# Antibody side chains at the surface of a halobacterial cupin

The target is a cupin domain-containing protein from Halobacteria, and the sequence used may be a single domain of it. The site combines β-strands with their neighbouring loops, and offers a mixture of charged, polar and nonpolar side chains.

Target sequence: MDGITVTTQAELEEPDRTVDVSRQVVFETEDTIMIQSRVAGGVTTRWHHNGDRHVYGYVVKGHAILEYGPTGDASIDLDAGDFVYVPPQTIRRVVNPTDEDWTIVISFIGSGPPAVSVDGPQSEVE

Starting antibody Fv: VH: EVQLVQSGAEVKKPGASVKVSCKASGYTFTRNQIHWVRQAPGQGLEWIGGILAKYGVTVYRRKFQGRVTMTADTSTSTVYMELSSLRSEDTAVYYCARESDLGILDVWGQGTLVTVSS VL: DVQVTQSPSSLSASVGDRVTITCRSSQSINPEFLYNGISWYLHKPGKAPQLLIYEAYNRASGVPDRFSGSGSGTDFTLTISSLQPEDFATYYCMQPSNKPKTFGQGTKVEIK

Backbone model:
């Protein structure tokens, strides 16, 4: 059980199920949660933040738009091959405008809940 | 006050198309998805699909794929749902509903009766 | 697709009765990562559906205290603690998290 651990993609697949957003925990240690997240085509996620955690991501597949900022007006494209950093307390949402999956591997570093839903881009973070 | 106001009732023949409008007010129209839900006589509520006007992003229930088209006109804050190749079983009240930032259908239009008869 | 199934399909009750409606989903509805909870709607003929409960247990704005929701995972309940004349309607649960969004088949609450 100690030492190097590998989780394969085959171990992460959920057979026969389509969800808007799937999150599969790949690894979890004391201060780190690593997931693989998929956002289905046409989906807009809820607004959320990452509490006290730092978020480091790598886009495996697809195209999505990350919306953020106090009015929700800021956006940035997130494409396969991109690396993403999101600082603590950042309210954002993801829009997948395509008809294919958007897949990202994310590490949440810190403590507390890794995702907290909020009522819009100007919601209080607390 | 958030409001959704729909176009009036329609009577159509089988094989025709119908286009129902849903005009939104009281919020930033482009930010929230608008969904369409229908209720046929004696039946429950059935989700048809939704649109995010900001990017024109649509998602349709598989059953309606190929027959439904949703569009938005940001200049008038209006969403349209067009359903083609109408059948008698498409007779229903069609509702538009706003998806709140919490992901729930919190505000609904008054409904539009579409009657398909030969 | 995530199916949601309501029970009962209909019931008869008197003003003042306690009413319980259940909703069972075909897959666990997990609130941990952005998506959670069944929503409950009230629907009367000729009117738009009205949101009652979201995220399984939160009352929507303006919804009386007699309405409450509970449950998690696959099993959810709407309770009306003391039925009022305006509560005779059809009630639907909906899972909002997975496309297609799916409604239960409805529970018609009728006057006895």
């Amino acid at each position: 059980m100690d030492g190097i651990t590998v989780t394969t993609q085959a171990e992460l697949e959920e057979p026969d199920r389509t969800v808007d957003v799937s999150r599969q925990v790949v690894f979890e240690t004391e201060d780190t949660i690593m997931i693989q997240s998929r956002v289905a085509g046409g989906v807009t996620t809820r607004w959320h933040h990452n509490g006290d955690r730092h978020v480091y991501g790598y886009v495996v597949k697809g195209h999505a738009i990350l919306e953020y900022g106090p009015t929700g007006d800021a956006s940035i494209d997130l494409d396969a091959g991109d690396f993403v950093y999101v600082p603590p307390q950042t309210i954002r949402r993801v829009v997948n405008p395509t008809d294919e999956d958007w897949t990202i591997v994310i590490s949440f570093i810190g403590s507390g809940p890794p995702a907290v839903s909020v009522d819009g881009p100007q919601s209080e973070v607390e | 006050e958030v409001q959704l106001v729909q176009s009036g009732a329609e009577v159509k023949k089988p094989g025709a198309s119908v286009k129902v409008s849903c005009k939104a007010s009281g919020y930033t129209f482009t930010r929230n998805q608008i969904h369409w839900v229908r209720q046929a006589p004696g039946q429950g509520l059935e989700w048809i699909g939704g649109i995010l006007a900001k990017y024109g992003v649509t998602v349709y229930r598989r059953k309606f794929q190929g027959r439904v088209t949703m569009t938005a006109d940001t200049s008038t804050s209006t969403v349209y749902m067009e359903l083609s190749s109408l059948r008698s079983e498409d007779t229903a009240v069609y509702y538009c509903a706003r998806e709140s930032d919490l992901g729930i259908l919190d505000v609904w239009g008054q409904g539009t009766l579409v009657t398909v008869s030969s | 697709d995530v199916q949601v199934t309501q029970s009962p399909s209909s019931l008869s009750a008197s003003v003042g009765d306690r009413v319980t409606i259940t909703c069972r989903s075909s897959q666990s509805i997990n609130p941990e990562f952005l998506y959670n909870g069944i929503s409950w709607y009230l629907h009367k003929p000729g009117k738009a559906p009205q949101l009652l409960i979201y995220e399984a247990y939160n009352r929507a704005s303006g919804v009386p205290d007699r309405f409450s929701g509970s449950g998690s995972g696959t099993d959810f309940t709407l309770t009306i603690s003391s039925l009022q004349p305006e509560d005779f309607a059809t009630y639907y649960c909906m899972q909002p998290s997975n496309k297609p969004k799916t409604f239960g088949q409805g529970t018609k609450v009728e006057i006895k």

All structures and binding outcomes described here are computed, and none comes from an experiment. Antibody residues carry HC for the heavy chain or LC for the light chain, and residues without a prefix belong to the target. Numbering runs sequentially along each chain. Each candidate applies its swaps to the best design so far and is compared with it.

## CDR-H2 and the other contact loops

HC L52N is predicted to be neutral. The leucine in CDR-H2 rests against V95, whereas the asparagine forms a hydrogen bond to T44, and elsewhere LC F33 gains contact with I33. The new interactions may roughly repay the lost nonpolar one. The starting design stays in place.

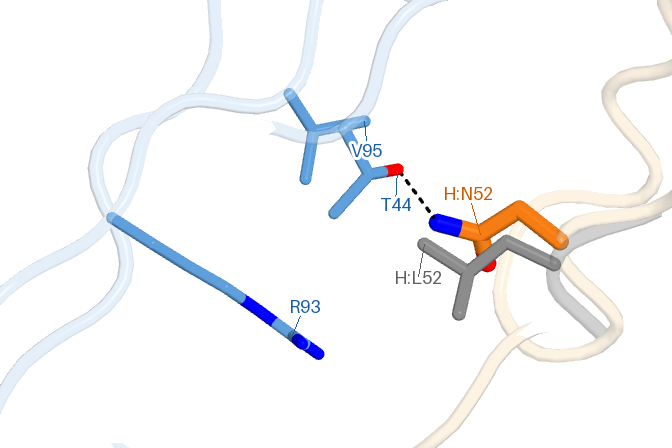
HC L52N beside T44, R93 and V95, with the old side chain in gray, the new one in orange and target residues in blue. The close-ups each come from a single predicted structure, whose polar contacts are dashed; only those that persist from model to model count as bonds in the text.

With HC Y55W + HC D101V, predicted binding is greatly reduced. Before the swaps, HC Y55 lies across I65, E67 and V95 and hydrogen-bonds to E67, while HC D101 fits against W47, D119 and G120. The candidate cannot be placed reliably on the target, so its new contacts are unknown. Tryptophan is bulkier than tyrosine and lacks its hydroxyl. Valine removes a negative charge close to D119, but brings a branched, nonpolar shape. Either swap could be responsible, and neither is kept.

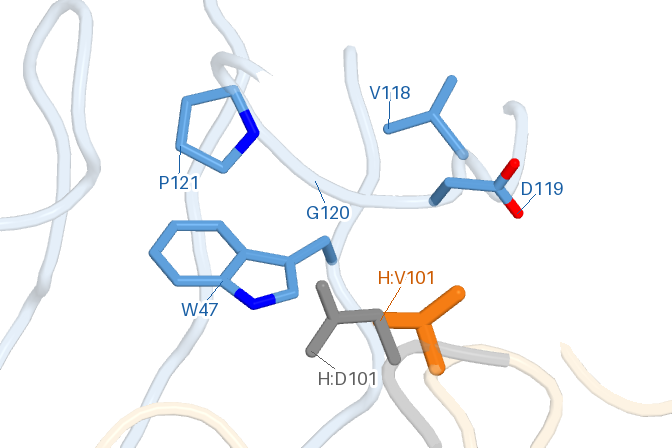
HC D101V with W47 and the stretch from V118 to P121.

The pair HC L52D + LC L34W is predicted to be strongly deleterious. The original leucines make contacts in separate places, HC L52 with V95 and LC L34 with H48 and A115. No dependable model of the new complex emerges. A carboxylate beside valine could be costly to strip of water, and an indole could crowd CDR-L1, but the two effects cannot be separated here.

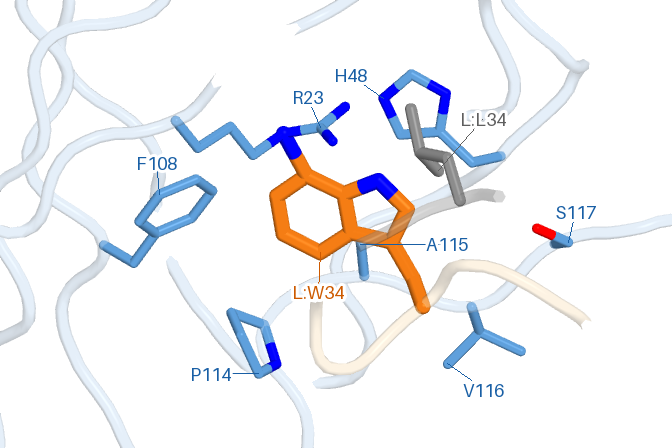
LC L34W among R23, H48, F108 and residues P114 to S117.

LC L34G + LC S97R leaves predicted binding essentially unchanged. Glycine gives up the leucine's contacts with H48 and A115. The arginine replaces a serine that only grazes D20, and it sits near the like charges of R23 and R46. The hydrogen bond from LC N36 to R46 also disappears. These changes all look unfavorable, so the contacts do not explain the neutral result. The swaps are not carried forward.

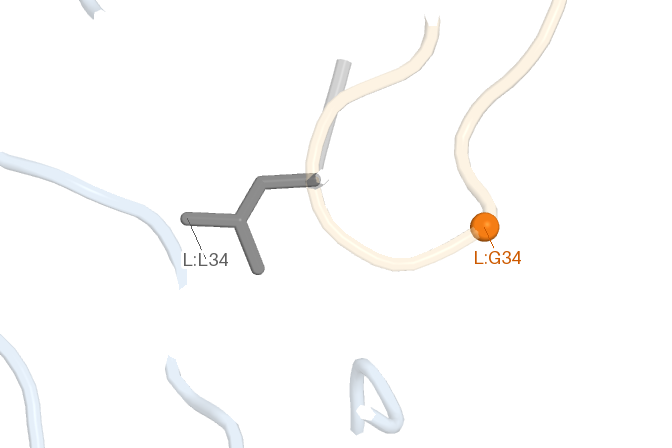
LC L34G, with the old binder laid onto the new pose and no target residue near enough to draw.

## CDR-H3 and the D119 loop

Predicted affinity increases with HC L102R. The leucine lies against D119 but offers nothing to its charge. Arginine preserves that contact and adds a salt bridge, and the close approach between the negative charges of HC D101 and D119 is no longer seen. Because the swap is made alone, the gain belongs to it, and better charge pairing with this acidic loop is the likely reason. This candidate becomes the best design so far.

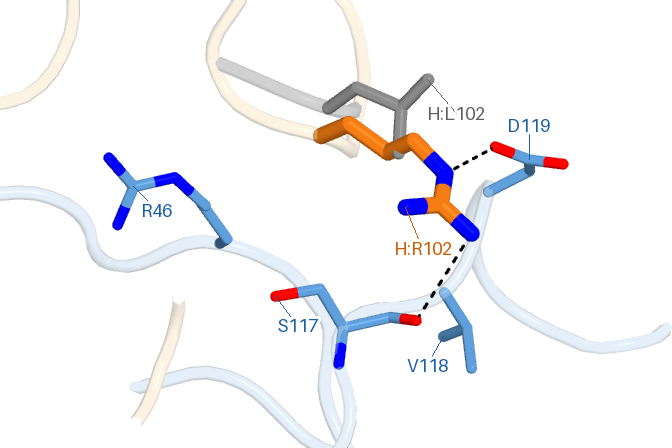
HC L102R next to R46, S117, V118 and D119.

HC R102V + LC S97K is far inferior by the score. Valine cannot maintain the salt bridge to D119, and lysine replaces a serine in marginal contact with D20. The bound arrangement is too uncertain to read. Loss of the bridge plausibly contributes, although the starting design is modelled in place without it, so valine's shape or the added lysine may matter too. HC R102 is retained.

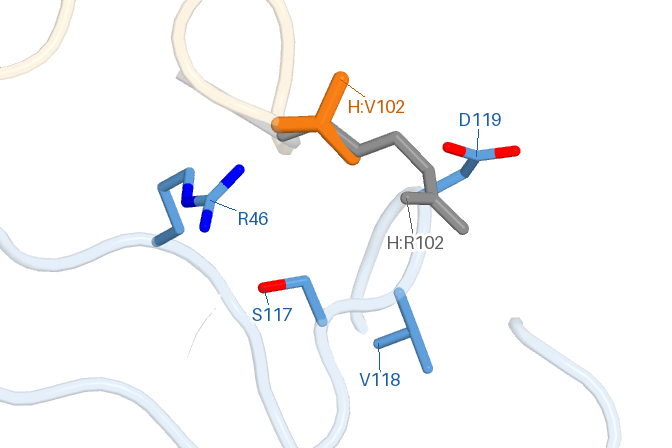
HC R102V in the setting of R46 and residues S117 to D119.

## CDR-H2 and CDR-L3

For HC L52D + LC N98H, predicted affinity decreases. The aspartate only skims T44 and V95, where leucine sits firmly against V95. Histidine keeps the asparagine's contact with V19, and HC Q33 gains a hydrogen bond to T44. Both candidates containing HC L52D fare poorly while the uncharged asparagine is tolerated, which suggests that negative charge is unwelcome here. That remains an inference, since the aspartate is never tried alone.

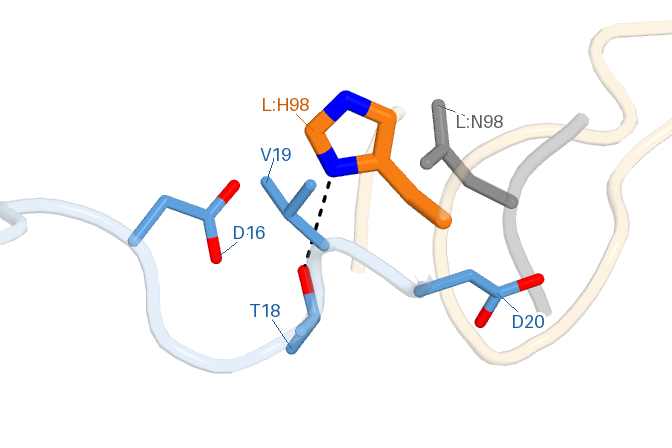
LC N98H alongside D16, T18, V19 and D20.

HC Y55Q + LC N98Y is predicted to be severely damaging. Glutamine can form hydrogen bonds, but it has no flat ring to spread over I65, E67 and V95. In CDR-L3, a much larger side chain replaces the asparagine next to V19. The modelling yields no trustworthy complex, so the cause is unresolved, though this is again a large loss in a candidate lacking HC Y55.

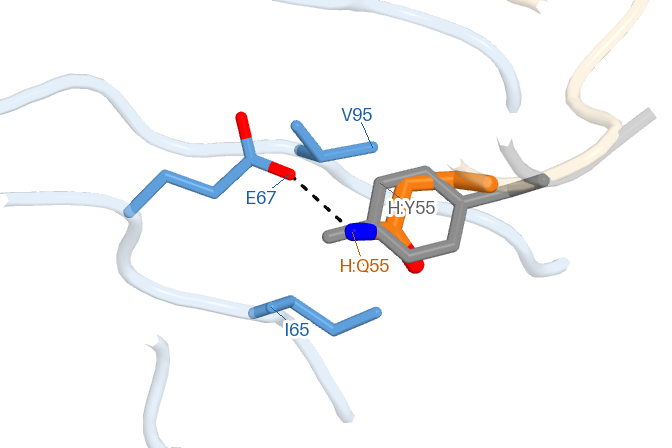
HC Y55Q facing I65, E67 and V95.

Predicted binding is reduced by the single swap HC K54S. Lysine reaches E67 and forms a salt bridge, whereas the short, uncharged serine hardly meets it. The loss of this charge pair is the simplest explanation. The best design so far still differs from the start only by HC L102R.

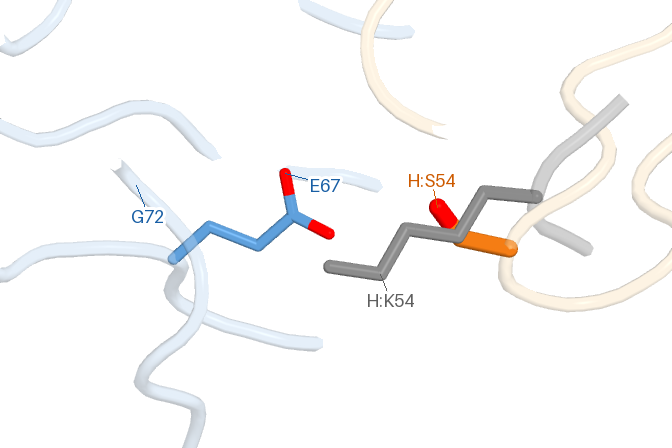
HC K54S near E67 and G72.

## The light-chain loops

LC Y35F is predicted to be tolerated, with no clear gain. In the best design so far the tyrosine only brushes R46, and phenylalanine makes similarly light contact with R46 and S117. The hydroxyl appears to contribute little in this setting, and the tyrosine stays.

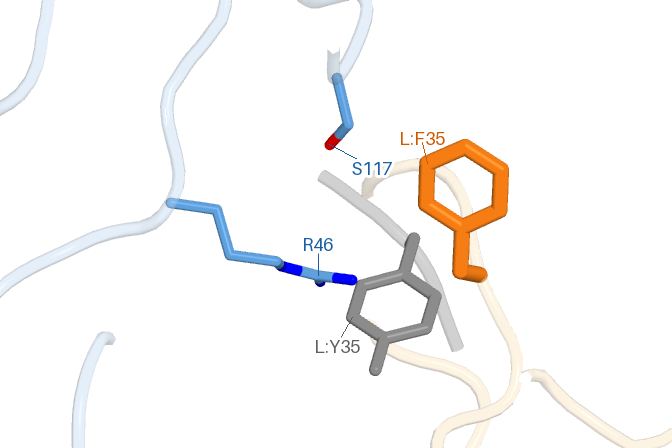
LC Y35F with R46 and S117.

With LC L34Y + LC K99R, predicted binding is improved. LC L34, by now lying against R23 and H48, gives way to a tyrosine with only glancing contact to R46 and A115. LC K99 concentrates on D20, through close packing, a backbone hydrogen bond and a salt bridge. Of these the arginine keeps the salt bridge, and it adds a hydrogen bond to the backbone of G41. Its broad guanidinium group can serve separate partners at once, which may underlie the gain, but neither swap is isolated. Both are carried forward.

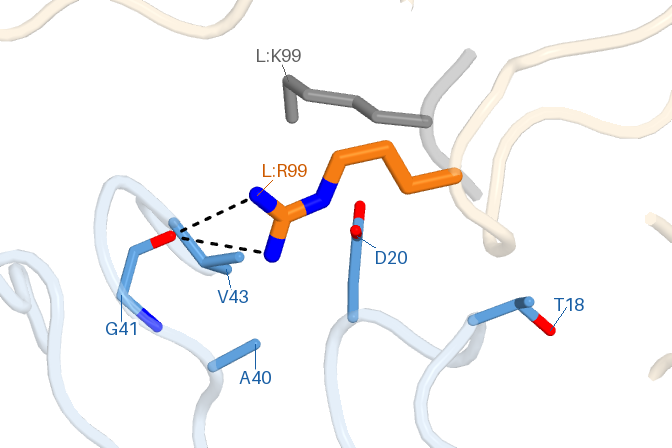
LC K99R amid T18, D20, A40, G41 and V43.

LC P31D + LC P96S is predicted to be beneficial. Neither position makes lasting contact with the target before or after the change, so direct interactions do not account for the result. Proline restricts the backbone, and replacing it may let CDR-L1 or CDR-L3 settle into a more suitable shape. The share of each swap is unknown, and both enter the best design so far.

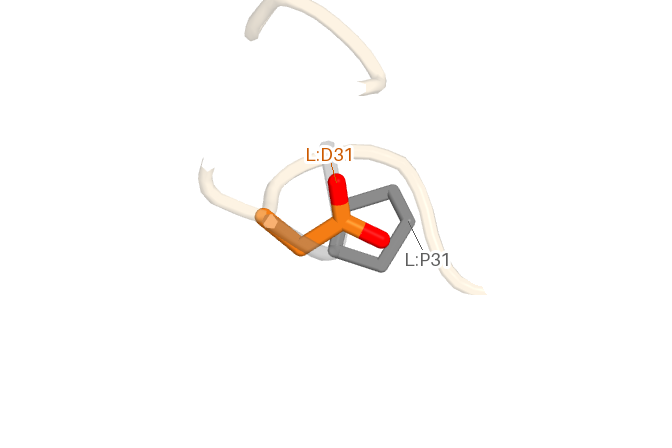
LC P31D, with no target residue close enough to be shown.

## The surfaces around T44, P114 and V95

Predicted binding is about the same after HC Q33P + LC F33Y. Proline takes over the glutamine's contact with T44. LC F33 nestles against R23, I35, F108 and P114, while the tyrosine keeps P114, shifts to V25 and I33, and hydrogen-bonds to E28. This largely nonpolar patch seems to accept an aromatic ring in more than one position. Neither swap is adopted.

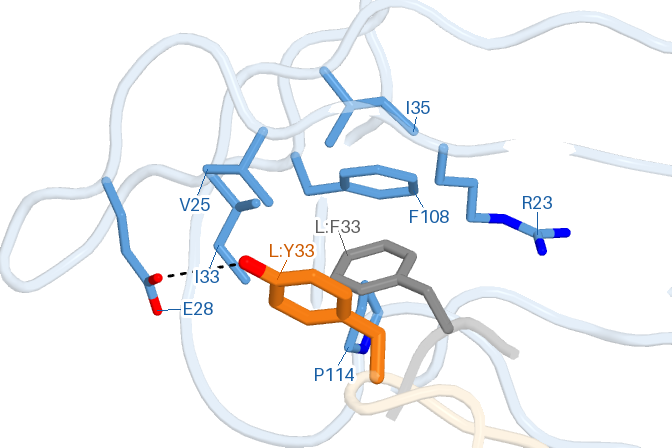
LC F33Y among R23, V25, E28, I33, I35, F108 and P114.

HC G103Q is inferior by the score. Glycine has only slight contact with R46, whereas glutamine presses against it and hydrogen-bonds to the backbone of T44. Elsewhere, however, HC Q33 and HC L52 lose their packing against T44, and HC K54 loses its packing against E67. The added bulk probably displaces neighbouring heavy-chain loops, costing more than the local contacts return. The glycine is kept.

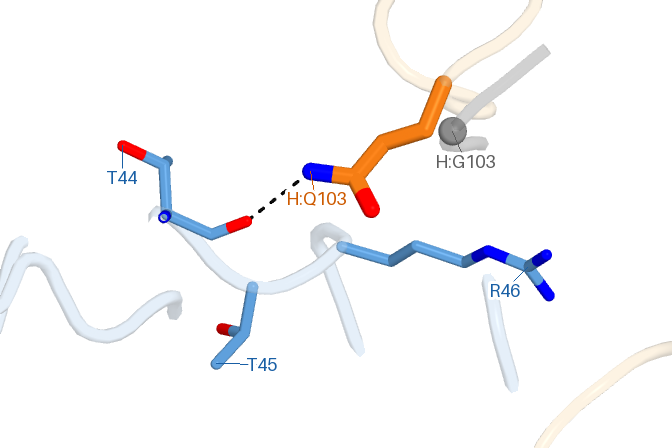
HC G103Q beside T44, T45 and R46.

The combination LC E32F + LC N98S is predicted to be neutral. The glutamate has no persistent target contact, but phenylalanine settles against R23, V25, I33, I35, F108 and P114. Serine, like the asparagine before it, stays at the fringe of T18 and V19, and it also grazes D20. The contacts do not explain why so much new packing brings no gain, though LC F33 already covers much of this patch in the best design so far. That design stands.

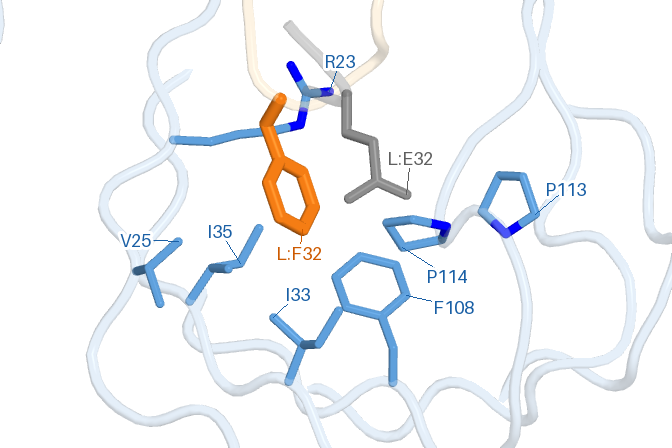
LC E32F with R23, V25, I33, I35, F108, P113 and P114.

Predicted affinity decreases with HC Y55G. Removing the side chain abolishes the packing across I65, E67 and V95 together with the hydrogen bond to E67, and HC L52 also loses contact with T44. This swap isolates the value of the tyrosine, whose ring and hydroxyl appear well matched to a surface where nonpolar residues flank a carboxylate. It agrees with the earlier losses involving tryptophan and glutamine, without showing that those swaps alone cause them.

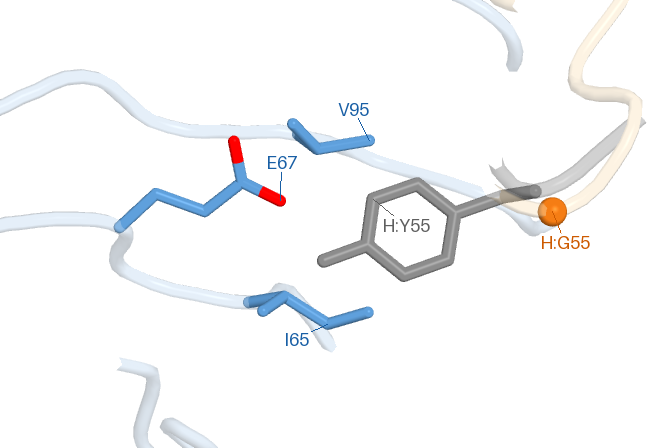
HC Y55G opposite I65, E67 and V95.

## The complete interface

The best design overall carries HC L102R + LC P31D + LC L34Y + LC P96S + LC K99R. Its predicted binding is greatly improved over the start, and its interface is modelled with confidence.

Final sequence: VH: EVQLVQSGAEVKKPGASVKVSCKASGYTFTRNQIHWVRQAPGQGLEWIGGILAKYGVTVYRRKFQGRVTMTADTSTSTVYMELSSLRSEDTAVYYCARESDRGILDVWGQGTLVTVSS VL: DVQVTQSPSSLSASVGDRVTITCRSSQSINDEFYYNGISWYLHKPGKAPQLLIYEAYNRASGVPDRFSGSGSGTDFTLTISSLQPEDFATYYCMQSSNRPKTFGQGTKVEIK

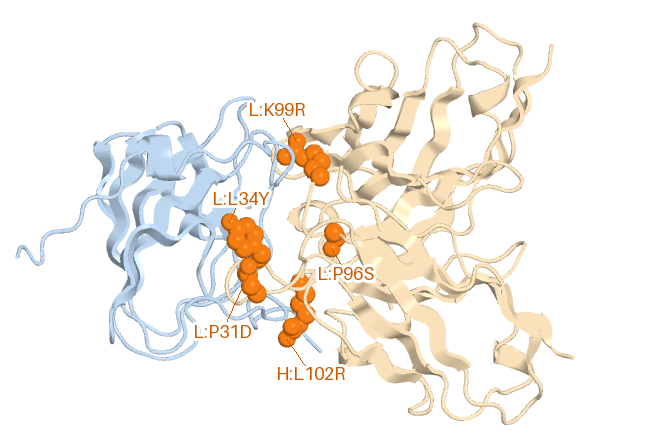
The whole final complex, with the target in pale blue, the binder in pale orange and the side chains that differ from the start as orange spheres.

The predictions favor long, positively charged side chains opposite the target's carboxylates: HC R102 at D119, HC K54 at E67 and LC R99 at D20. Single swaps support the first two, while the third arrives with LC L34Y. They also favor tyrosine at HC 55, within a CDR-H2 surface where HC L52 covers T44 and V95 and HC V57 meets G42 and P97. An aromatic ring at LC 33 suits the patch around P114. Backbone hydrogen bonds from HC R31 to R93, HC D101 to W47 and LC R99 to T18 complete the modelled interface, and replacing the prolines at LC 31 and LC 96 together is favored even without direct contact.

The changes to avoid, by the same predictions, are removing the positive charge at HC 54 or HC 102, replacing HC Y55, adding a side chain as large as glutamine at HC 103 and, less certainly, placing an acid at HC 52. Extra contact does not by itself raise predicted affinity. The favored binder matches the target's charges while leaving the heavy-chain packing around T44, E67 and V95 undisturbed.